This site on the protein component of ribonuclease P from Bacillota mixes charged, polar and nonpolar side chains at close quarters. A binder has to cover a helix and its neighbouring loops while accommodating lysines, acidic residues and serine hydroxyls. Structures and changes in binding were all predicted here, and none was measured.

Target: MLAKRYRLTKRGSFAYVYKKGETARGKHFTLVFVRGKDAPRIGVSVGNKVGHAVVRNKLKRRIRAVIGSKIRAIKPCQAIVAAKKDAAGLTFAEVESEICSLIAKSNLAIDEKKD

Starting nanobody, numbered sequentially along the chain: QVQLQESGGGLVQPGGSLRLSCIASGRTSSNYNMGWFRQVPGKERTFVSGITWILGTTYYVNSVKGRFTISRDRAKNTVYLQMNSLKPEDTAVYYCAALDISGSLVYWGQGTQVTVSS

At the start, the binder's Asn33 in CDR1 hydrogen-bonded to the target's Ser97 and Ser101. CDR2 lay along the same helix, CDR3 reached the target's Lys70, Ala73 and Cys100, and the framework formed salt bridges to its Lys75 and Asp111. Each round altered the best design so far, and all changes were to the binder.

The first round made Tyr59→Arg in CDR2, where the tyrosine rested against the target's Ser101 and Lys105. For binding, the change was predicted to be severely detrimental, and it was dropped. No reliable binding arrangement emerged. Losing the ring and placing a positive charge beside a lysine may both have hurt.

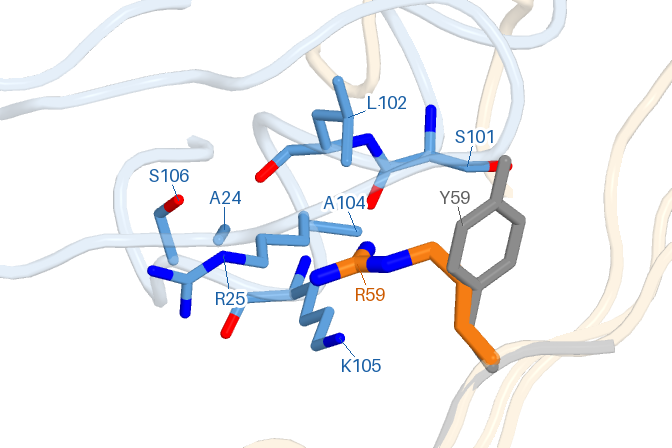
Tyr59→Arg laid onto the earlier pose near target Ser101 and Lys105, with the old side chain gray, the new one orange and target residues blue. Each close-up shows one of several predicted models, with close polar atoms joined by dashes; the text follows the consensus of the predictions, so the two can differ.

Round two combined Tyr59→Trp + Leu105→Lys, replacing the same tyrosine and a CDR3 leucine that grazed the target's Glu112 and Lys114. This binder was predicted to hold far less well than the starting design, which stayed. It could not be placed with confidence, and either the larger ring or the added charge could have been responsible.

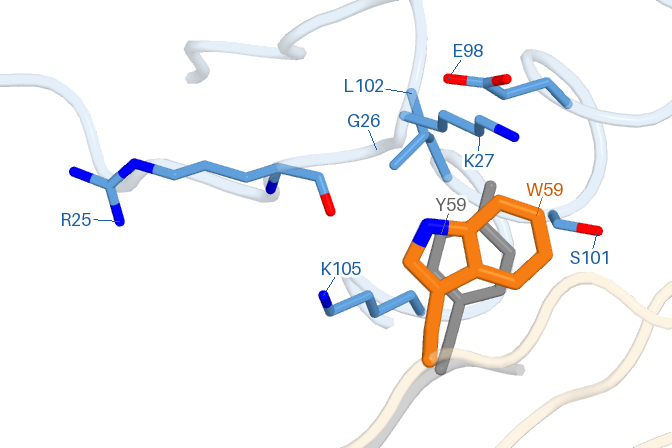
Tyr59→Trp near target Ser101, Leu102 and Lys105.

Next came Leu55→Val + Ile101→Pro. The CDR2 leucine lay against the target's Glu94, while the CDR3 isoleucine touched its Ser97 and Cys100 and made a backbone hydrogen bond to its Lys70. Computed binding was about level with the best design so far, and the pair was not kept. Valine only brushed Glu94, but proline retained the bond and met the target's Glu96 and Cys100, which may explain the tolerance.

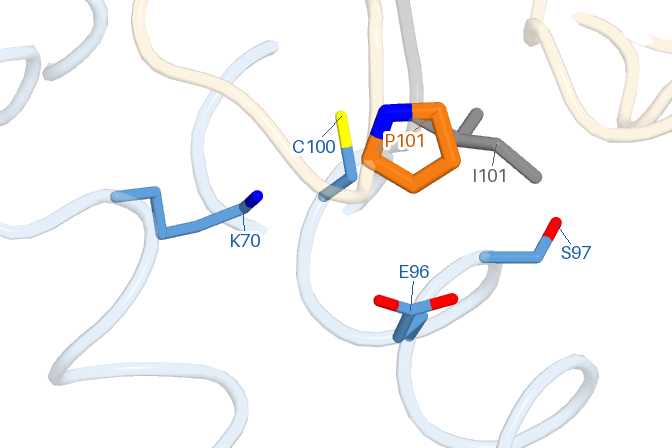
Ile101→Pro with target Lys70, Glu96, Ser97 and Cys100.

Round four made Ser104→Leu in CDR3, where serine touched only the target's Ala73. The modelled interface was likely better than before, and leucine was carried forward. It nestled among the target's Lys70, Ala73, Ile74, Cys100, Ile103 and Ala109, apparently filling a largely nonpolar hollow that serine was too small to occupy. The gain came despite the loss of the salt bridge from binder Glu44 to target Lys75.

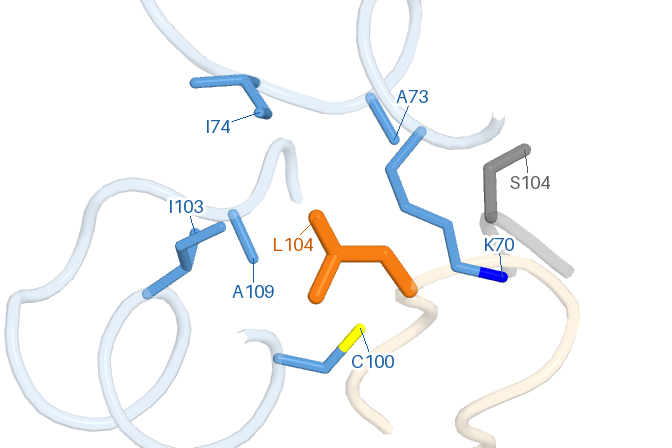
Ser104→Leu among target Lys70, Ala73, Ile74, Cys100, Ile103 and Ala109.

Leu99→Ile altered a CDR3 residue seated on the target's Cys100, Ser101 and Ala104. The change was predicted to harm binding greatly and was set aside. Isoleucine barely reached Ala104, and the binder's Leu104 lost the target's Ile74. Branching nearer the backbone seemingly fitted poorly with the surrounding residues of this particular design.

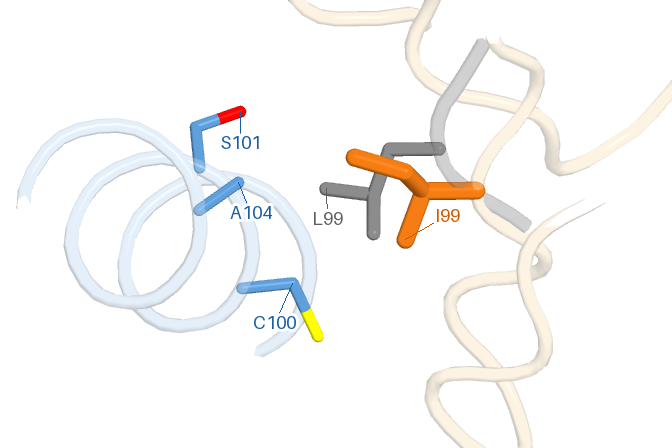
Leu99→Ile beside target Cys100, Ser101 and Ala104.

Round six paired Asn33→Pro + Leu105→Ile. The asparagine hydrogen-bonded to the target's Ser97 and Ser101, and the leucine now leaned on its Glu112. The variant was expected to bind far more weakly than the best design so far and was discarded. Isoleucine kept the Glu112 contact, whereas proline merely skimmed Ser101. The missing hydrogen bonds were the likelier cause, though neither change was isolated here.

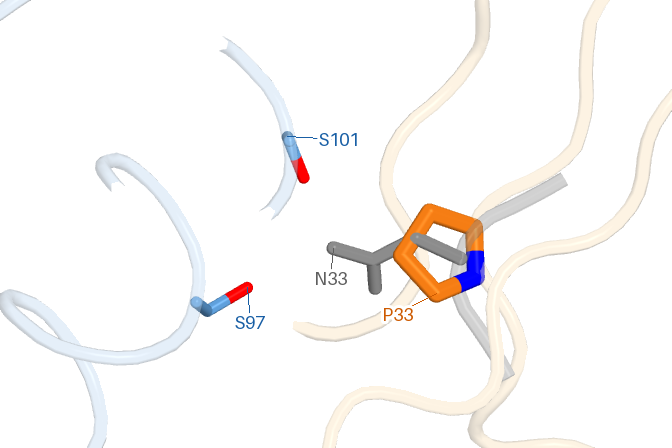
Asn33→Pro opposite target Ser97 and Ser101.

In Leu104→Gly + Val106→Leu, both in CDR3, the leucine had filled the hollow and the valine had lightly touched the target's Ala104, Ala109 and Glu112. The computed outcome was roughly flat, so neither was retained. Glycine gave up nearly all the packing, but Leu106 settled on Ala109 and formed a backbone hydrogen bond with Glu112, while framework Phe37 and Phe47 gained contact with Ala104. These gains may have offset the emptied hollow.

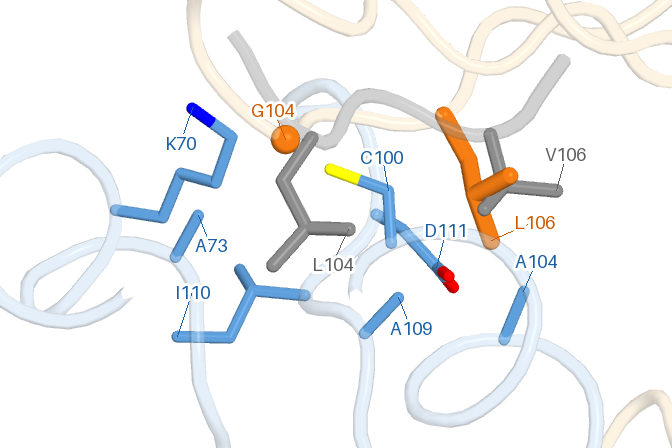
Leu104→Gly + Val106→Leu near target Ala73, Cys100, Ala104 and Ala109.

Round eight made Thr52→Gln in CDR2, where threonine just reached the target's Ser97 and Ser101. The predicted interface was likely worse, and threonine stayed. Glutamine added a hydrogen bond to Ser97, but the binder's Tyr59 lost a contact with the target's Gly26. The longer side chain may have disturbed its neighbours more than the bond repaid.

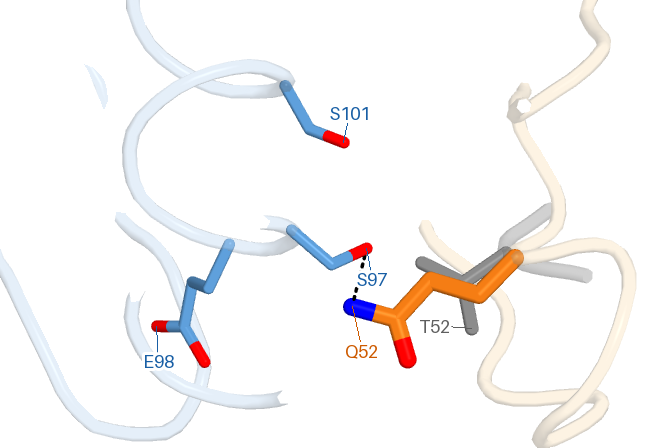
Thr52→Gln near target Ser97, Glu98 and Ser101.

Tyr59→Arg + Ser102→Tyr replaced the tyrosine lying on the target's Gly26 and a CDR3 serine whose backbone bonded to its Lys70. The pair was predicted to be very damaging to binding and was dropped. No dependable complex was obtained. Arginine had done the same alone, so little could be learned about Tyr102.

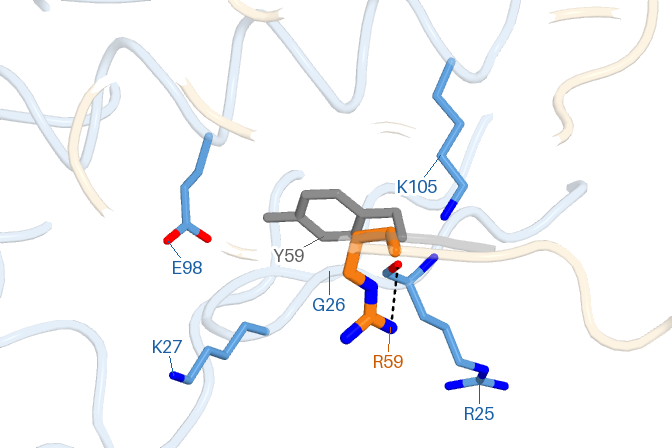
Tyr59→Arg near target Arg25, Gly26, Lys27 and Lys105.

Round ten returned to the hollow around the target's Ala73 and Ile103 with Leu104→Met. This binder was modelled as holding less well than the best design so far, and leucine remained. Methionine touched the same residues, although the binder's Leu55 and Leu105 lost the target's Glu94 and Glu112, respectively. The local contacts did not explain the drop; methionine's greater flexibility may have contributed.

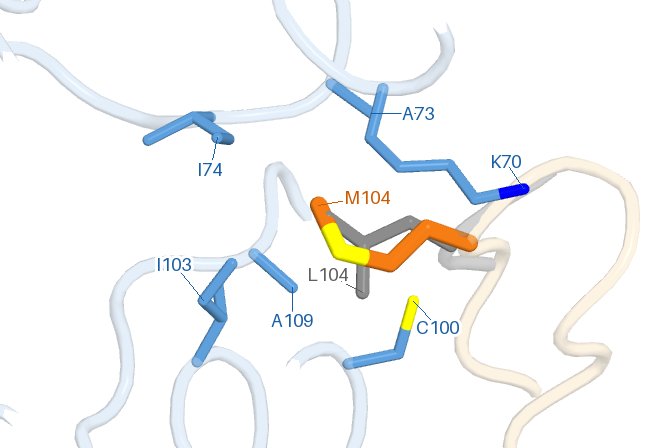
Leu104→Met among target Lys70, Ala73, Ile74, Cys100, Ile103 and Ala109.

Val106→Phe enlarged the residue that skirted the target's Ala104, Ala109 and Glu112. The computed outcome was positive for binding, and phenylalanine was adopted. Its ring lay on the target's Ala109 and Asp111, probably covering surface that valine could not reach. The binder's Glu44 regained its salt bridge and Phe47 its contacts with target Ala104 and Asn107, while Leu99 lost some packing.

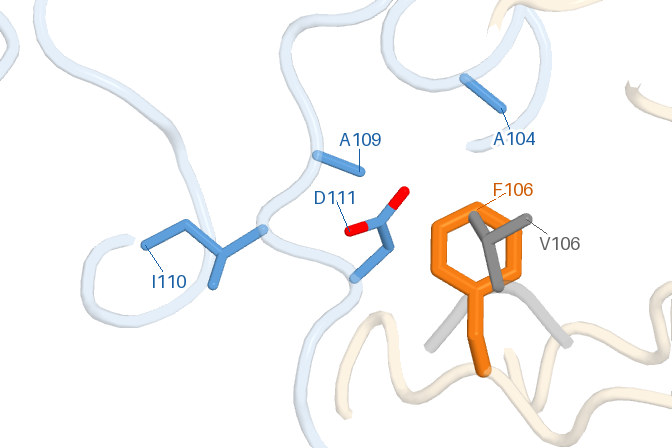
Val106→Phe with target Ala104, Ala109, Ile110 and Asp111.

Round twelve made Leu55→Tyr, at the CDR2 contact with the target's Glu94. The modelled interface was likely poorer, so leucine was kept. Tyrosine still lay against Glu94, but the binder's adjacent Ile54 came away from the target's Ala93, suggesting that the ring shifted the loop without gaining a partner.

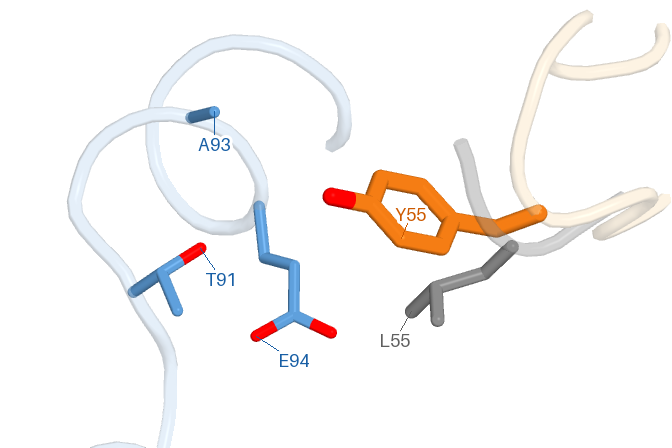
Leu55→Tyr near target Thr91, Ala93 and Glu94.

Tyr107→Lys altered a CDR3 residue with no consistent contact on the target. For predicted binding it was about neutral, and it was not carried forward. Lysine only grazed the target's Asp115, probably too loosely for the opposite charges to matter.

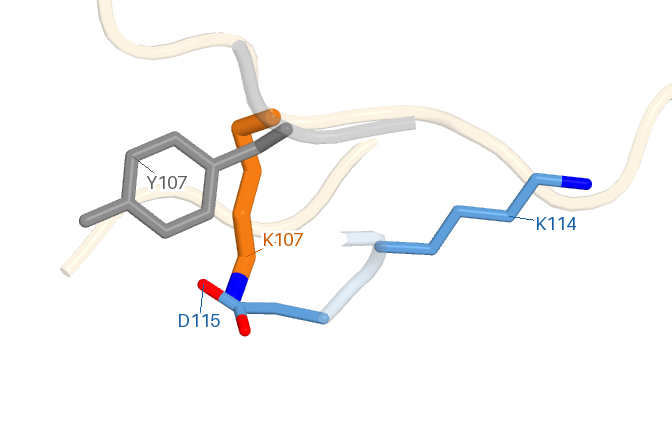
Tyr107→Lys near target Lys114 and Asp115.

Round fourteen combined Thr52→Phe + Tyr59→Phe. The threonine lightly touched the target's Ser97 and Ser101, and the tyrosine rested on its Ser101, Leu102 and Lys105. The variant was predicted to bind far worse than the best design so far and was discarded. Its placement was uncertain, leaving crowding at position 52 and loss of the tyrosine hydroxyl as possible causes.

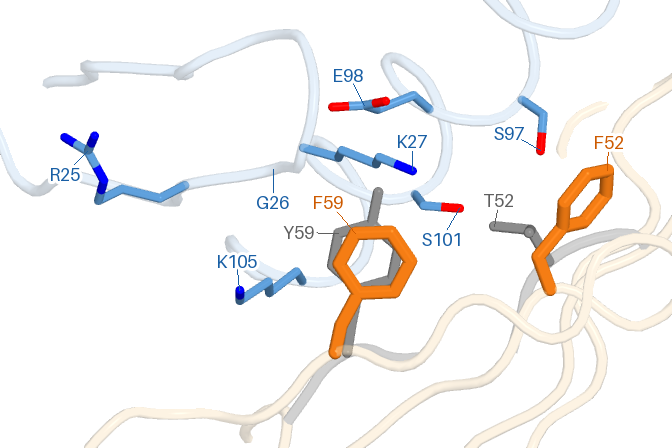
Thr52→Phe + Tyr59→Phe near target Gly26, Ser97, Ser101 and Lys105.

Thr57→Ser + Ser102→Thr exchanged a CDR2 threonine with no lasting target contact and the serine whose backbone bonded to the target's Lys70. Computed binding improved, and both were carried forward. Ser57 stayed off the target, Thr102 kept the bond, and the binder's Tyr60 gained a backbone hydrogen bond to the target's Lys105. A small adjustment of the loops may have helped, but neither change could be credited alone.

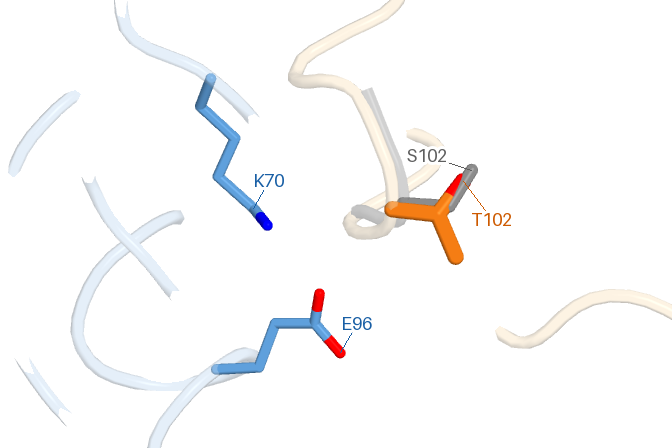
Ser102→Thr near target Lys70 and Glu96.

Round sixteen made Tyr59→Lys + Leu104→Ser, removing the ring against the target's Ser101, Leu102 and Lys105 along with the leucine in the hollow. The predicted interface was likely far worse, and both were dropped. No convincing pose was found. Charge repulsion near Lys105 and lost nonpolar packing could each have contributed.

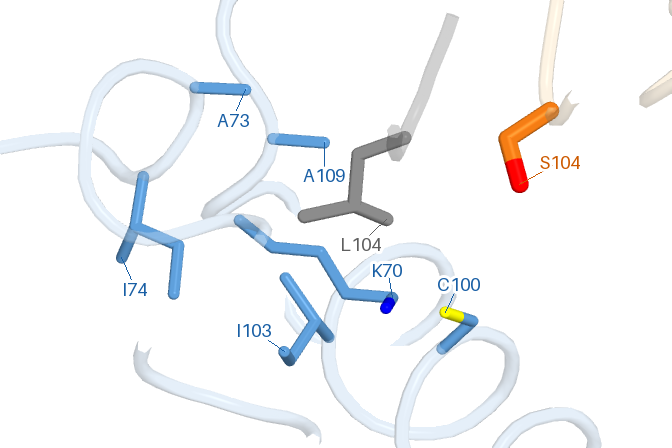
Leu104→Ser laid onto the earlier pose, near target Ala73, Cys100, Ile103 and Ala109.

Next was Trp53→Leu + Leu99→Ile. The CDR2 tryptophan had no stable target contact, and the leucine by now touched only the target's Cys100. The pair was predicted to benefit binding and was adopted. Leu53 made a backbone hydrogen bond to the target's Ser97, and binder Tyr59 regained target Gly26, although Tyr60 lost its bond. Ile99 again barely reached the target's Ala104. It had been harmful alone in an earlier design, so either Leu53 compensated or the intervening changes had made position 99 less important.

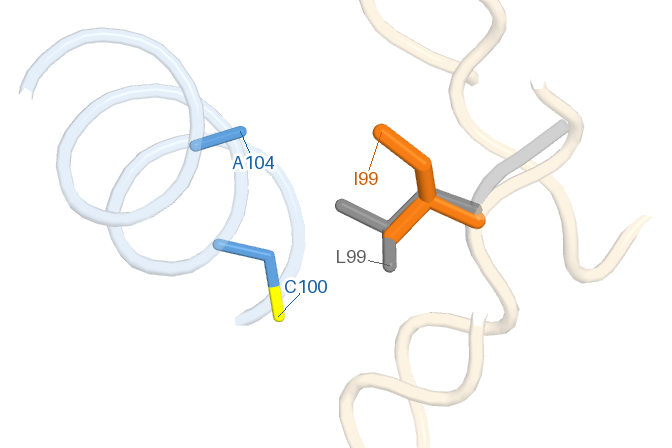
Leu99→Ile near target Cys100 and Ala104.

Round eighteen made Leu105→Ile, at a position that no longer touched the target consistently. This binder was expected to hold about as well as the best design so far, and leucine stayed. Isoleucine made no regular contact either, which probably explained the indifference.

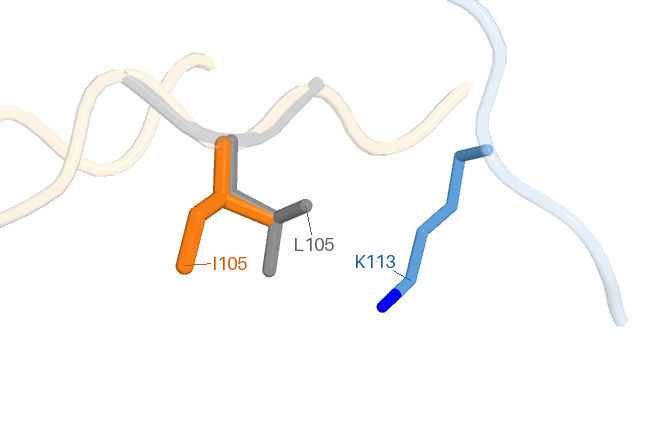
Leu105→Ile near target Lys113.

The best design overall came from round seventeen and carried Trp53→Leu + Thr57→Ser + Leu99→Ile + Ser102→Thr + Ser104→Leu + Val106→Phe. It was predicted to bind far better than the start, with a confidently modelled interface.

Final sequence: QVQLQESGGGLVQPGGSLRLSCIASGRTSSNYNMGWFRQVPGKERTFVSGITLILGSTYYVNSVKGRFTISRDRAKNTVYLQMNSLKPEDTAVYYCAAIDITGLLFYWGQGTQVTVSS

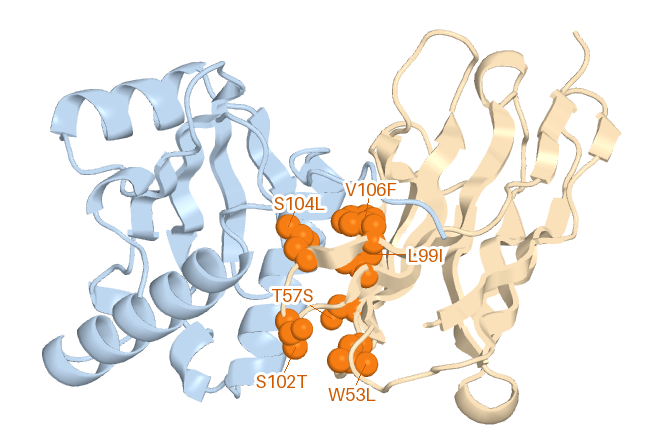
The final complex, with the target pale blue, the binder pale orange and side chains differing from the start as orange spheres.

For this target, the predictions favored nonpolar bulk at two CDR3 positions, each supported by a single change. Position 104 suited leucine better than serine or methionine in the hollow by the target's Ala73, Cys100 and Ile103, although glycine was tolerated alongside Leu106. Position 106 suited phenylalanine over the target's Ala109 and Asp111.

Along the helix, the predictions favored keeping the binder's Asn33 as a hydrogen-bonding partner for target Ser97 and Ser101, and its Tyr59 against target Leu102 and Lys105. Every variant lacking that tyrosine fared far worse, though only arginine was tested alone. The best design also used backbone bonds from positions 101 and 102 to target Lys70 and from 53 to target Ser97, supported by framework Glu44, Phe47 and Trp108. The modelled results argued against positive charge at 59, larger side chains at 52 and 55, and isoleucine at 99 without its accompanying changes, while the substitutions tried singly at 105 and 107 made little difference.